Engineer: The target is the polar-differentiation response regulator DivK from Bacteroidota, possibly one domain of it. Its sequence is MNYSGKTALIADDDNYSAYLLSALLKRIGFDSIIVENGIQAVDTCRQHPEISLIMMDLSMPEMNGIEATKVIKSFMPEITIIAQTAYSIFGDKEKTIEAGCNAYLSKPIDKDELYAAIDRLIK
The binder is a 90-residue minibinder, and the starting design, our first baseline, is MKYRERFKGYSPAEFLLALMEIFKDYKEAGDKKKAEKVREEIREVLEENISPDNEEDISEYLEALIKMVEGKISAEEVAKLKRLFEKLDQ

The two are predicted to dock like this:
């Protein structure tokens, strides 16, 4: 897998989670932009149409990840959004699909599951 | 819990980051017993990857990592954690 030249947006207010994702994505060539809430995620997507992958934390404060996903999909309908959730709230899969998320992963992110999802969703 | 099996193939830095995320989850859930078990796993990762010349720093690194989870970390401690992760990525 080699995604050199592609940019991922990581929307996660947890420093350790965001850094782990950034490190795992860097292994396969992605540069990363890290934001801490859904409002920043929407704004960043408007400013960076080159973003080709979004890692969306569903539990962020203020604008939650489901609402951010809906807004982003309204102006970037083809964008790949992979949802991530804390293990304790794993049961909201149906809501993530309804919002337009393309895949759903539990935290902490499993490297092999992440790479399999990206390989399936991004060419 | 077999975290080493779950995170097989992660670098020491990546494994530490995953453990810190699990630790935070147990702390937020109020599960002190499981949080303490993960804290000990974090200490073991530090002990395995920090040279004997830096053994006194292990408790300071662990304390800084915990403070970062709690959102109470100083600029000096951030700099210390940056140096830790640089060492782990060698």
What does the site look like?

Analyst: It is a mostly greasy patch on the target, made by Y16, Y19, L20, A23 and L24 with A86, P108 and I109. Charges surround it: D14 is acidic, while R27, K107 and K111 are basic. The binder covers it mainly with helix 2, helped by F7, G9 and Y10 before it and by helix 4. Every structure here is modelled, and every verdict on binding is computed from how a structure prediction model scores the interface; nothing is measured.

Engineer: Take Y10->H first. Y10 sits in the loop before helix 2, packs on target L20 and K111, and its side chain hydrogen-bonds to the backbone of I109 and K111. Is the variant a better binder than the baseline?

Analyst: No, it's predicted to be a much poorer one. The model finds no dependable placement for it, so there are no new contacts to read. Histidine is still aromatic, but smaller and without the phenol hydroxyl, which probably costs both packing and hydrogen bonding. The baseline stays.

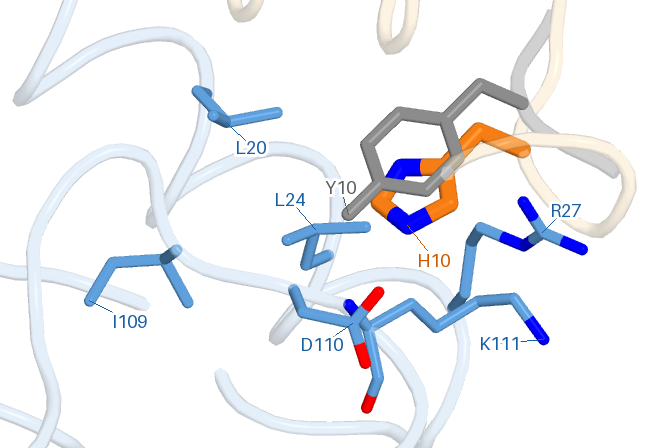
Y10->H, with the old side chain gray, the new one orange and target residues L20, L24, R27, I109, D110 and K111 blue. These views use one predicted model apiece and draw its polar contacts as dashes; a bond that most other predictions lack is treated as absent in the text.

Engineer: If we introduce E14->H, should we expect binding to improve? E14, on helix 2, packs on target L20 and L24 and forms a salt bridge with R27.

Analyst: No, expect a steep decline, by the prediction. Again the complex has no trustworthy pose. Histidine lacks the firm negative charge that pairs with R27, a likely reason. The baseline is unchanged.

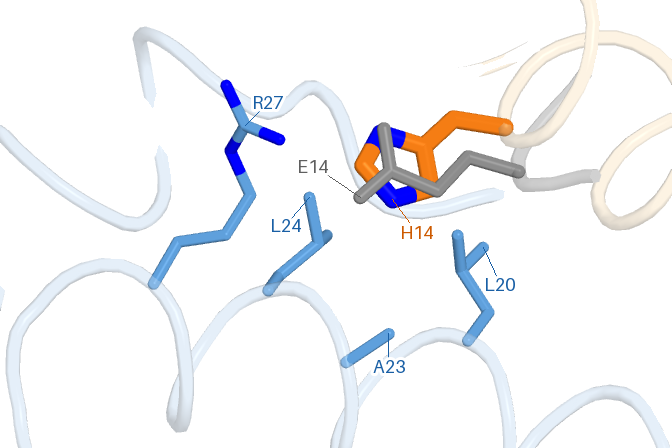
E14->H beside target residues L20, A23, L24 and R27.

Engineer: After A18->Q, does the binder hold the target more or less avidly? A18 is on the same helix and only just reaches target L20.

Analyst: Far less avidly, the model suggests, and it offers no reliable arrangement of the partners. Glutamine is larger and polar, so it may fit poorly in a tight, greasy spot. We keep the baseline.

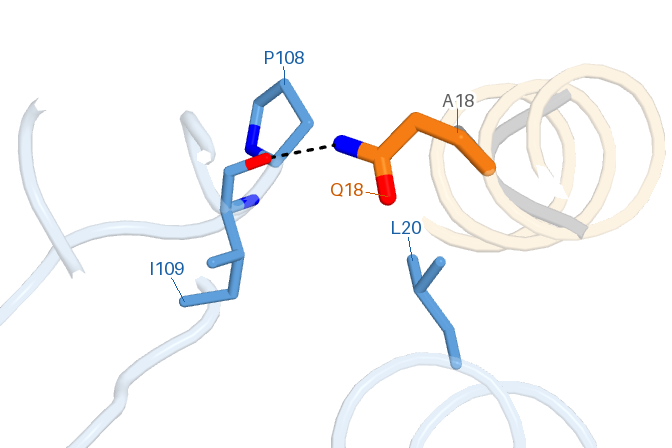
A18->Q beside target residues L20, P108 and I109.

Engineer: Back to position 14. What happens to binding with E14->R, which replaces the acid that packs on L20 and L24 and pairs with R27?

Analyst: Binding probably deteriorates badly, according to the prediction, and the pose is too uncertain to interpret. Arginine puts a positive charge where the target already has one, so repulsion from R27 is a plausible cause. The baseline stands.

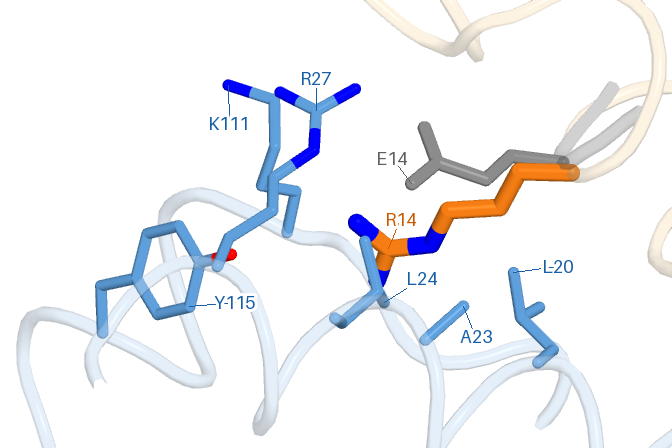
E14->R, laid onto the earlier design's pose, with target residues L20, A23, L24, R27, K111 and Y115.

Engineer: I need a binder at least as good as the baseline. Does F85->L clear that bar? F85 is on helix 5, with no steady contact to the target.

Analyst: Yes, and the predicted gain is large. L85 has no steady contact either. Elsewhere, E14 now packs on target A23, I73 on N15 and L81 on Y16, while M68 loses its packing on N15 and Y16. The effect looks indirect, and the contacts don't fully explain it. F85->L is carried forward in the new baseline.

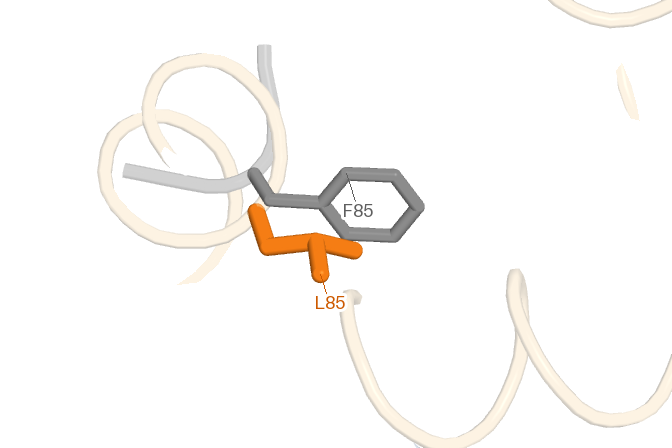
F85->L on helix 5, with no target residue close enough to be drawn.

Engineer: Is D89->L a favourable change on top of that? D89 is near the end of helix 5 and has no steady target contact.

Analyst: Unfavourable, and strongly so in the prediction. L89 only grazes target A23, while E14 loses its packing there, V69 its packing on Y16, and L65 its backbone hydrogen bond to Y16. An exposed greasy residue here seems to bring less than is lost around it. The baseline remains the F85->L design.

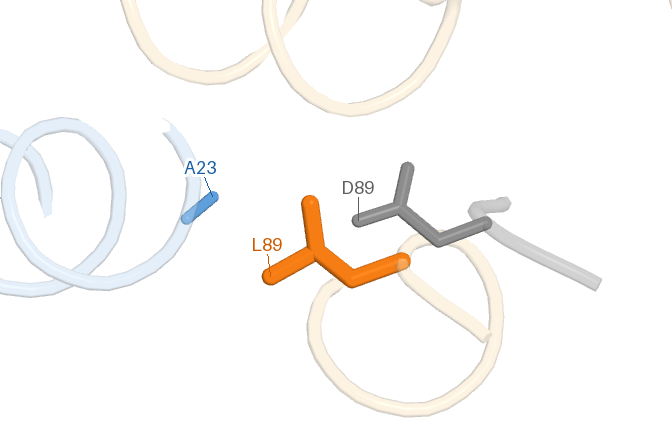
D89->L, with the old binder laid onto the new pose and target residue A23.

Engineer: Is the A13->L version better than the baseline? A13 opens helix 2, next to E14, and touches nothing on the target steadily.

Analyst: No, it's a much poorer binder by prediction. L13 makes no steady contact itself. M68 regains N15 and Y16, but Y10 loses L24, E14 loses A23 and I73 loses N15. The added bulk may disturb its neighbours. The baseline is kept.

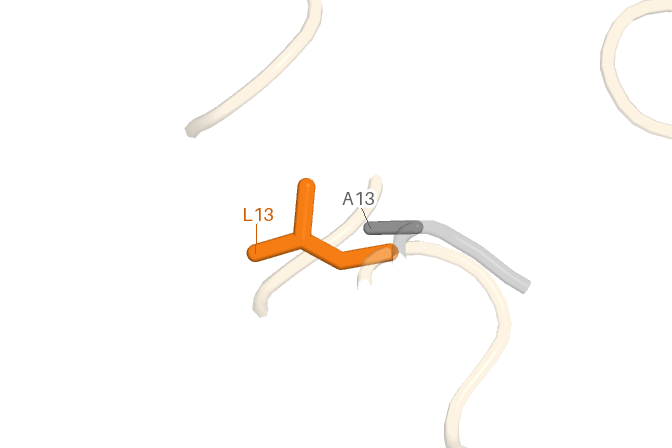
A13->L on helix 2, with no target residue close enough to be drawn.

Engineer: Should we expect D25->Q to help? D25 lies further along helix 2, without a steady target contact.

Analyst: Yes, a plain improvement is expected from the model. Q25 packs on target A86, and its side chain hydrogen-bonds to the backbone of K107. A neutral amide can offer that polar contact without the acid's charge, which probably suits this edge. D25->Q joins F85->L in the baseline.

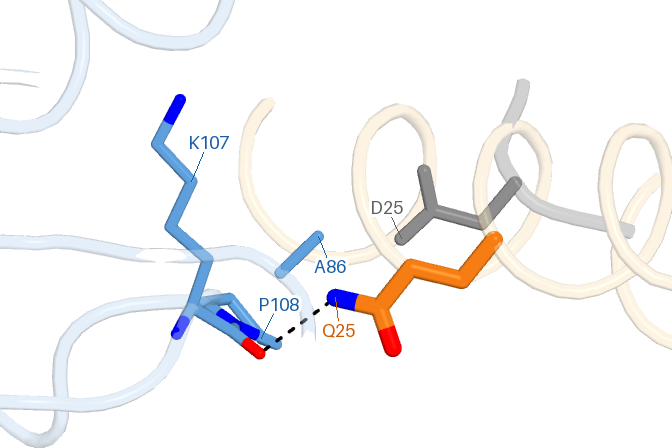
D25->Q beside target residues A86, K107 and P108.

Engineer: With K82->F, does binding get tighter or weaker? K82, on helix 5, packs on target Y19.

Analyst: Weaker, the prediction says, though not drastically. F82 packs on both N15 and Y19, and Q25 adds a hydrogen bond to the backbone of A86, but I73 loses N15 and L81 loses Y19. The larger aromatic ring may gain its contact at its neighbours' expense. The baseline keeps K82.

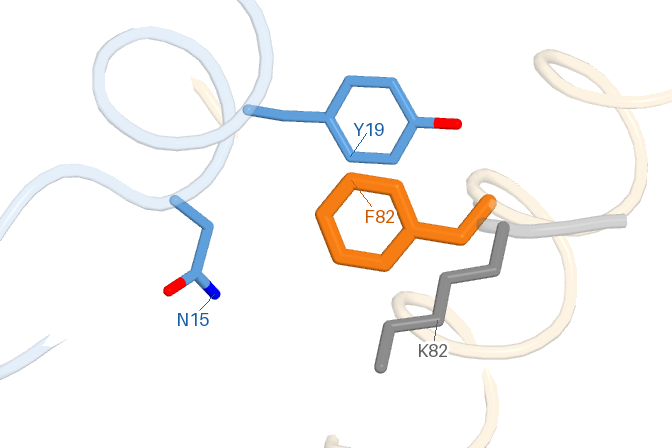
K82->F beside target residues N15 and Y19.

Engineer: What does F7->L do? F7 is on helix 1 and packs on target P108.

Analyst: Binding probably deteriorates sharply, in the model's view. L7 no longer holds a steady contact with the target. Leucine is greasy too, so the flat aromatic ring seems to be what P108 favours. F7 stays in the baseline.

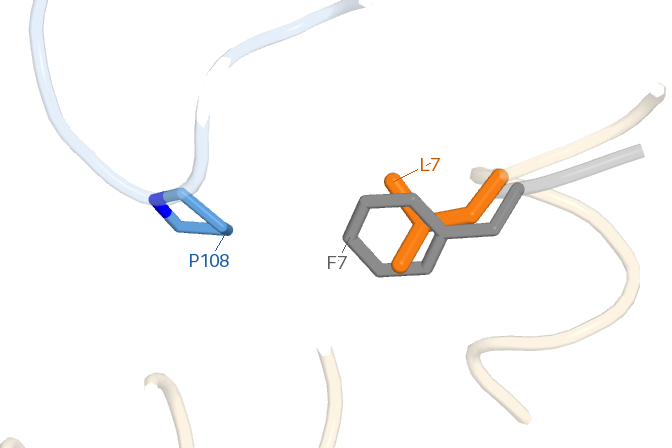
F7->L beside target residue P108.

Engineer: Does Y10->D match the baseline? Y10 now packs on L20, L24 and K111, and still hydrogen-bonds to the backbone of I109 and K111.

Analyst: No, it falls far short in the prediction. D10 merely brushes R27 and K111, although A18 picks up packing on P108. The acid's charge should suit those basic residues, but it apparently can't replace the tyrosine's broad ring and its hydrogen bonds. The baseline doesn't change.

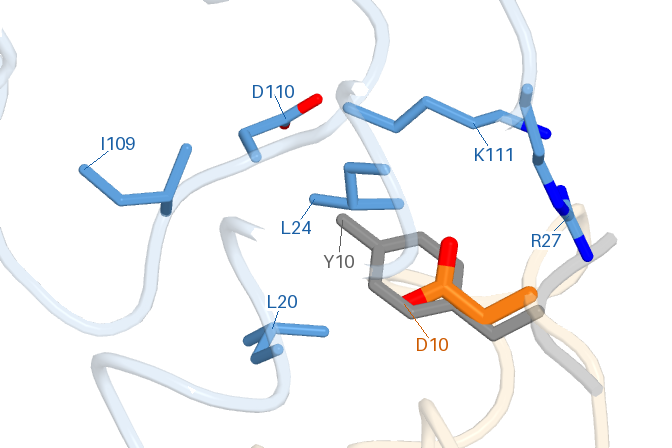
Y10->D beside target residues L20, L24, R27, I109, D110 and K111.

Engineer: Is F7->R favourable, given that F7 packs on P108?

Analyst: Unfavourable, by a wide margin, as computed. No pose is firm enough to show where R7 goes. A charged, flexible chain is a likely poor substitute for an aromatic ring against proline. The baseline holds.

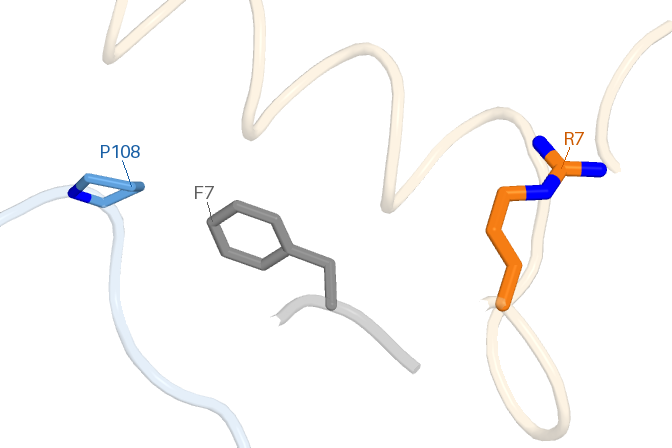
F7->R, laid onto the earlier design's pose, with target residue P108.

Engineer: Would G9->F make a better binder? G9 is in the loop before helix 2, and its backbone hydrogen-bonds to target R27.

Analyst: No, a poorer one, by a clear but not extreme predicted margin. The backbone hydrogen bond to R27 survives and the new ring adds no steady packing, so the contacts don't explain the drop. Bulk in a spot that had no side chain is one possible cause. G9 remains.

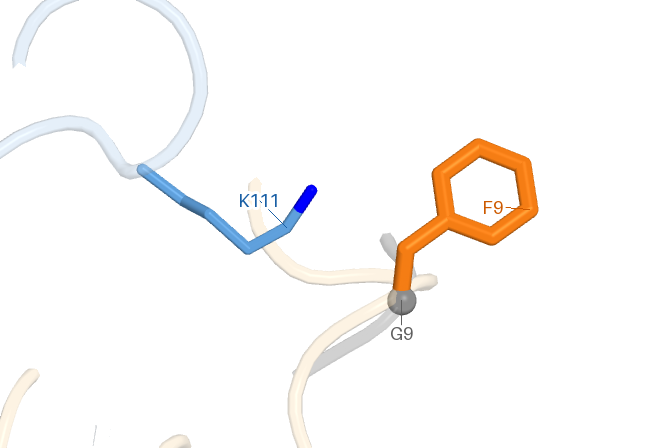
G9->F beside target residue K111.

Engineer: If E14 becomes isoleucine, E14->I, should binding improve? In this baseline E14 packs on L20 and A23 and keeps its salt bridge with R27.

Analyst: No, expect a large decline, on the model's evidence, with no settled pose. Isoleucine could suit the greasy neighbours but can't pair with R27, so the charge appears to matter. The baseline is as before.

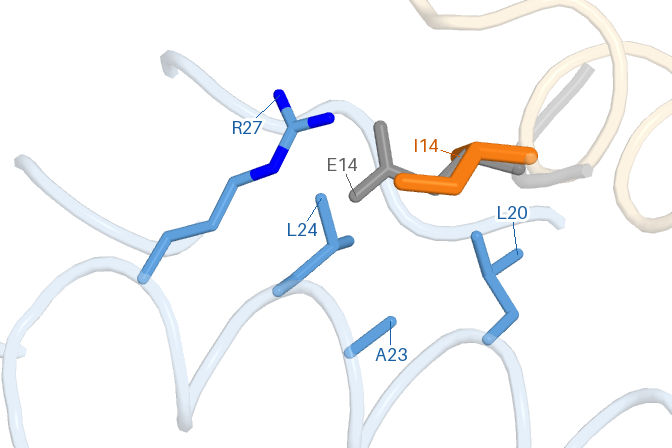
E14->I beside target residues L20, A23, L24 and R27.

Engineer: And after I73->E, is the grip stronger or weaker? I73 is in the loop before helix 5 and packs on target N15.

Analyst: Stronger, it seems from the prediction, by a plain margin. Yet E73 has little more than a glancing contact with N15, so the contacts don't account for the gain. A charged residue may simply suit an exposed loop better than a greasy one. I73->E enters the baseline with F85->L and D25->Q.

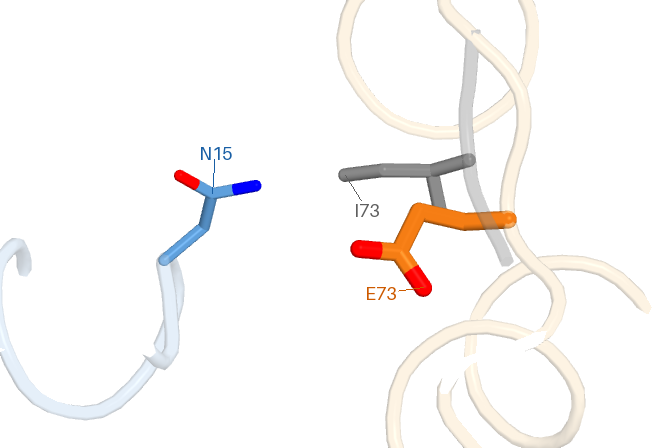
I73->E beside target residue N15.

Engineer: What happens with A29->L? A29 is towards the end of helix 2, with no steady target contact.

Analyst: Binding probably stays level, as modelled. L29 doesn't make a steady contact either, which fits. The baseline keeps A29.

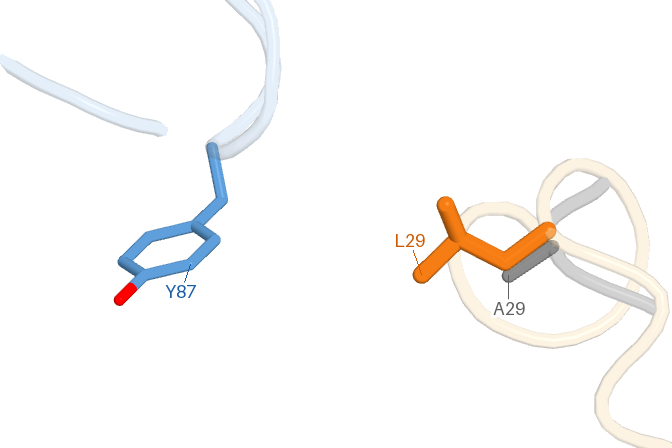
A29->L beside target residue Y87.

Engineer: Which design is best overall, then?

Analyst: The one carrying F85->L, D25->Q and I73->E, predicted to bind far better than the starting design. Its sequence is MKYRERFKGYSPAEFLLALMEIFKQYKEAGDKKKAEKVREEIREVLEENISPDNEEDISEYLEALIKMVEGKESAEEVAKLKRLLEKLDQ

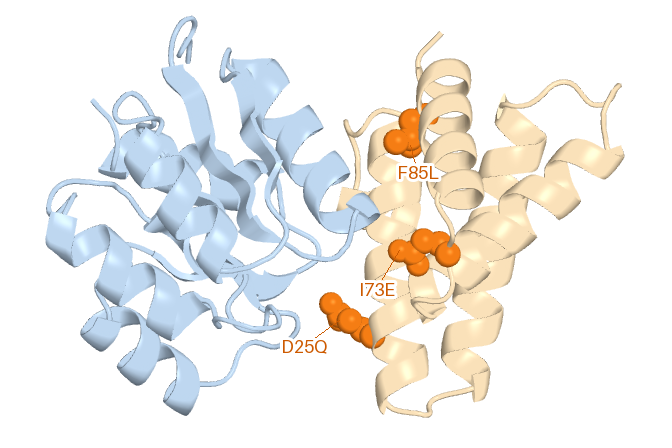
The whole final complex, with the target pale blue, the binder pale orange and the side chains that differ from the start as orange spheres.

Engineer: So what does this target want from a binder?

Analyst: The predictions favour an aromatic ring at 7 against P108, since leucine and arginine both fail there. They favour tyrosine at 10, where histidine and aspartate fail, and an acid at 14 to pair with R27, where histidine, arginine and isoleucine all fail. Position 18 should stay small on the evidence of one substitution, and so should 9 and 13. At 25, a neutral polar side chain that reaches the K107 backbone beats an acid.

L17, M20, I22, V69 and L81 supply greasy packing on Y16, Y19, L20 and P108, and K24 pairs with D14. Those roles are read from the modelled contacts, not tested by substitution. E21 packs on K107 and P108 but sits close to the like-charged D14, so its net value is unclear.

On helix 5, leucine at 85 and lysine at 82 are favoured, and a greasy residue at 89 is best avoided. The gains at 85 and 73 are predicted more clearly than they are explained, so treat them as observations about this design, not general rules.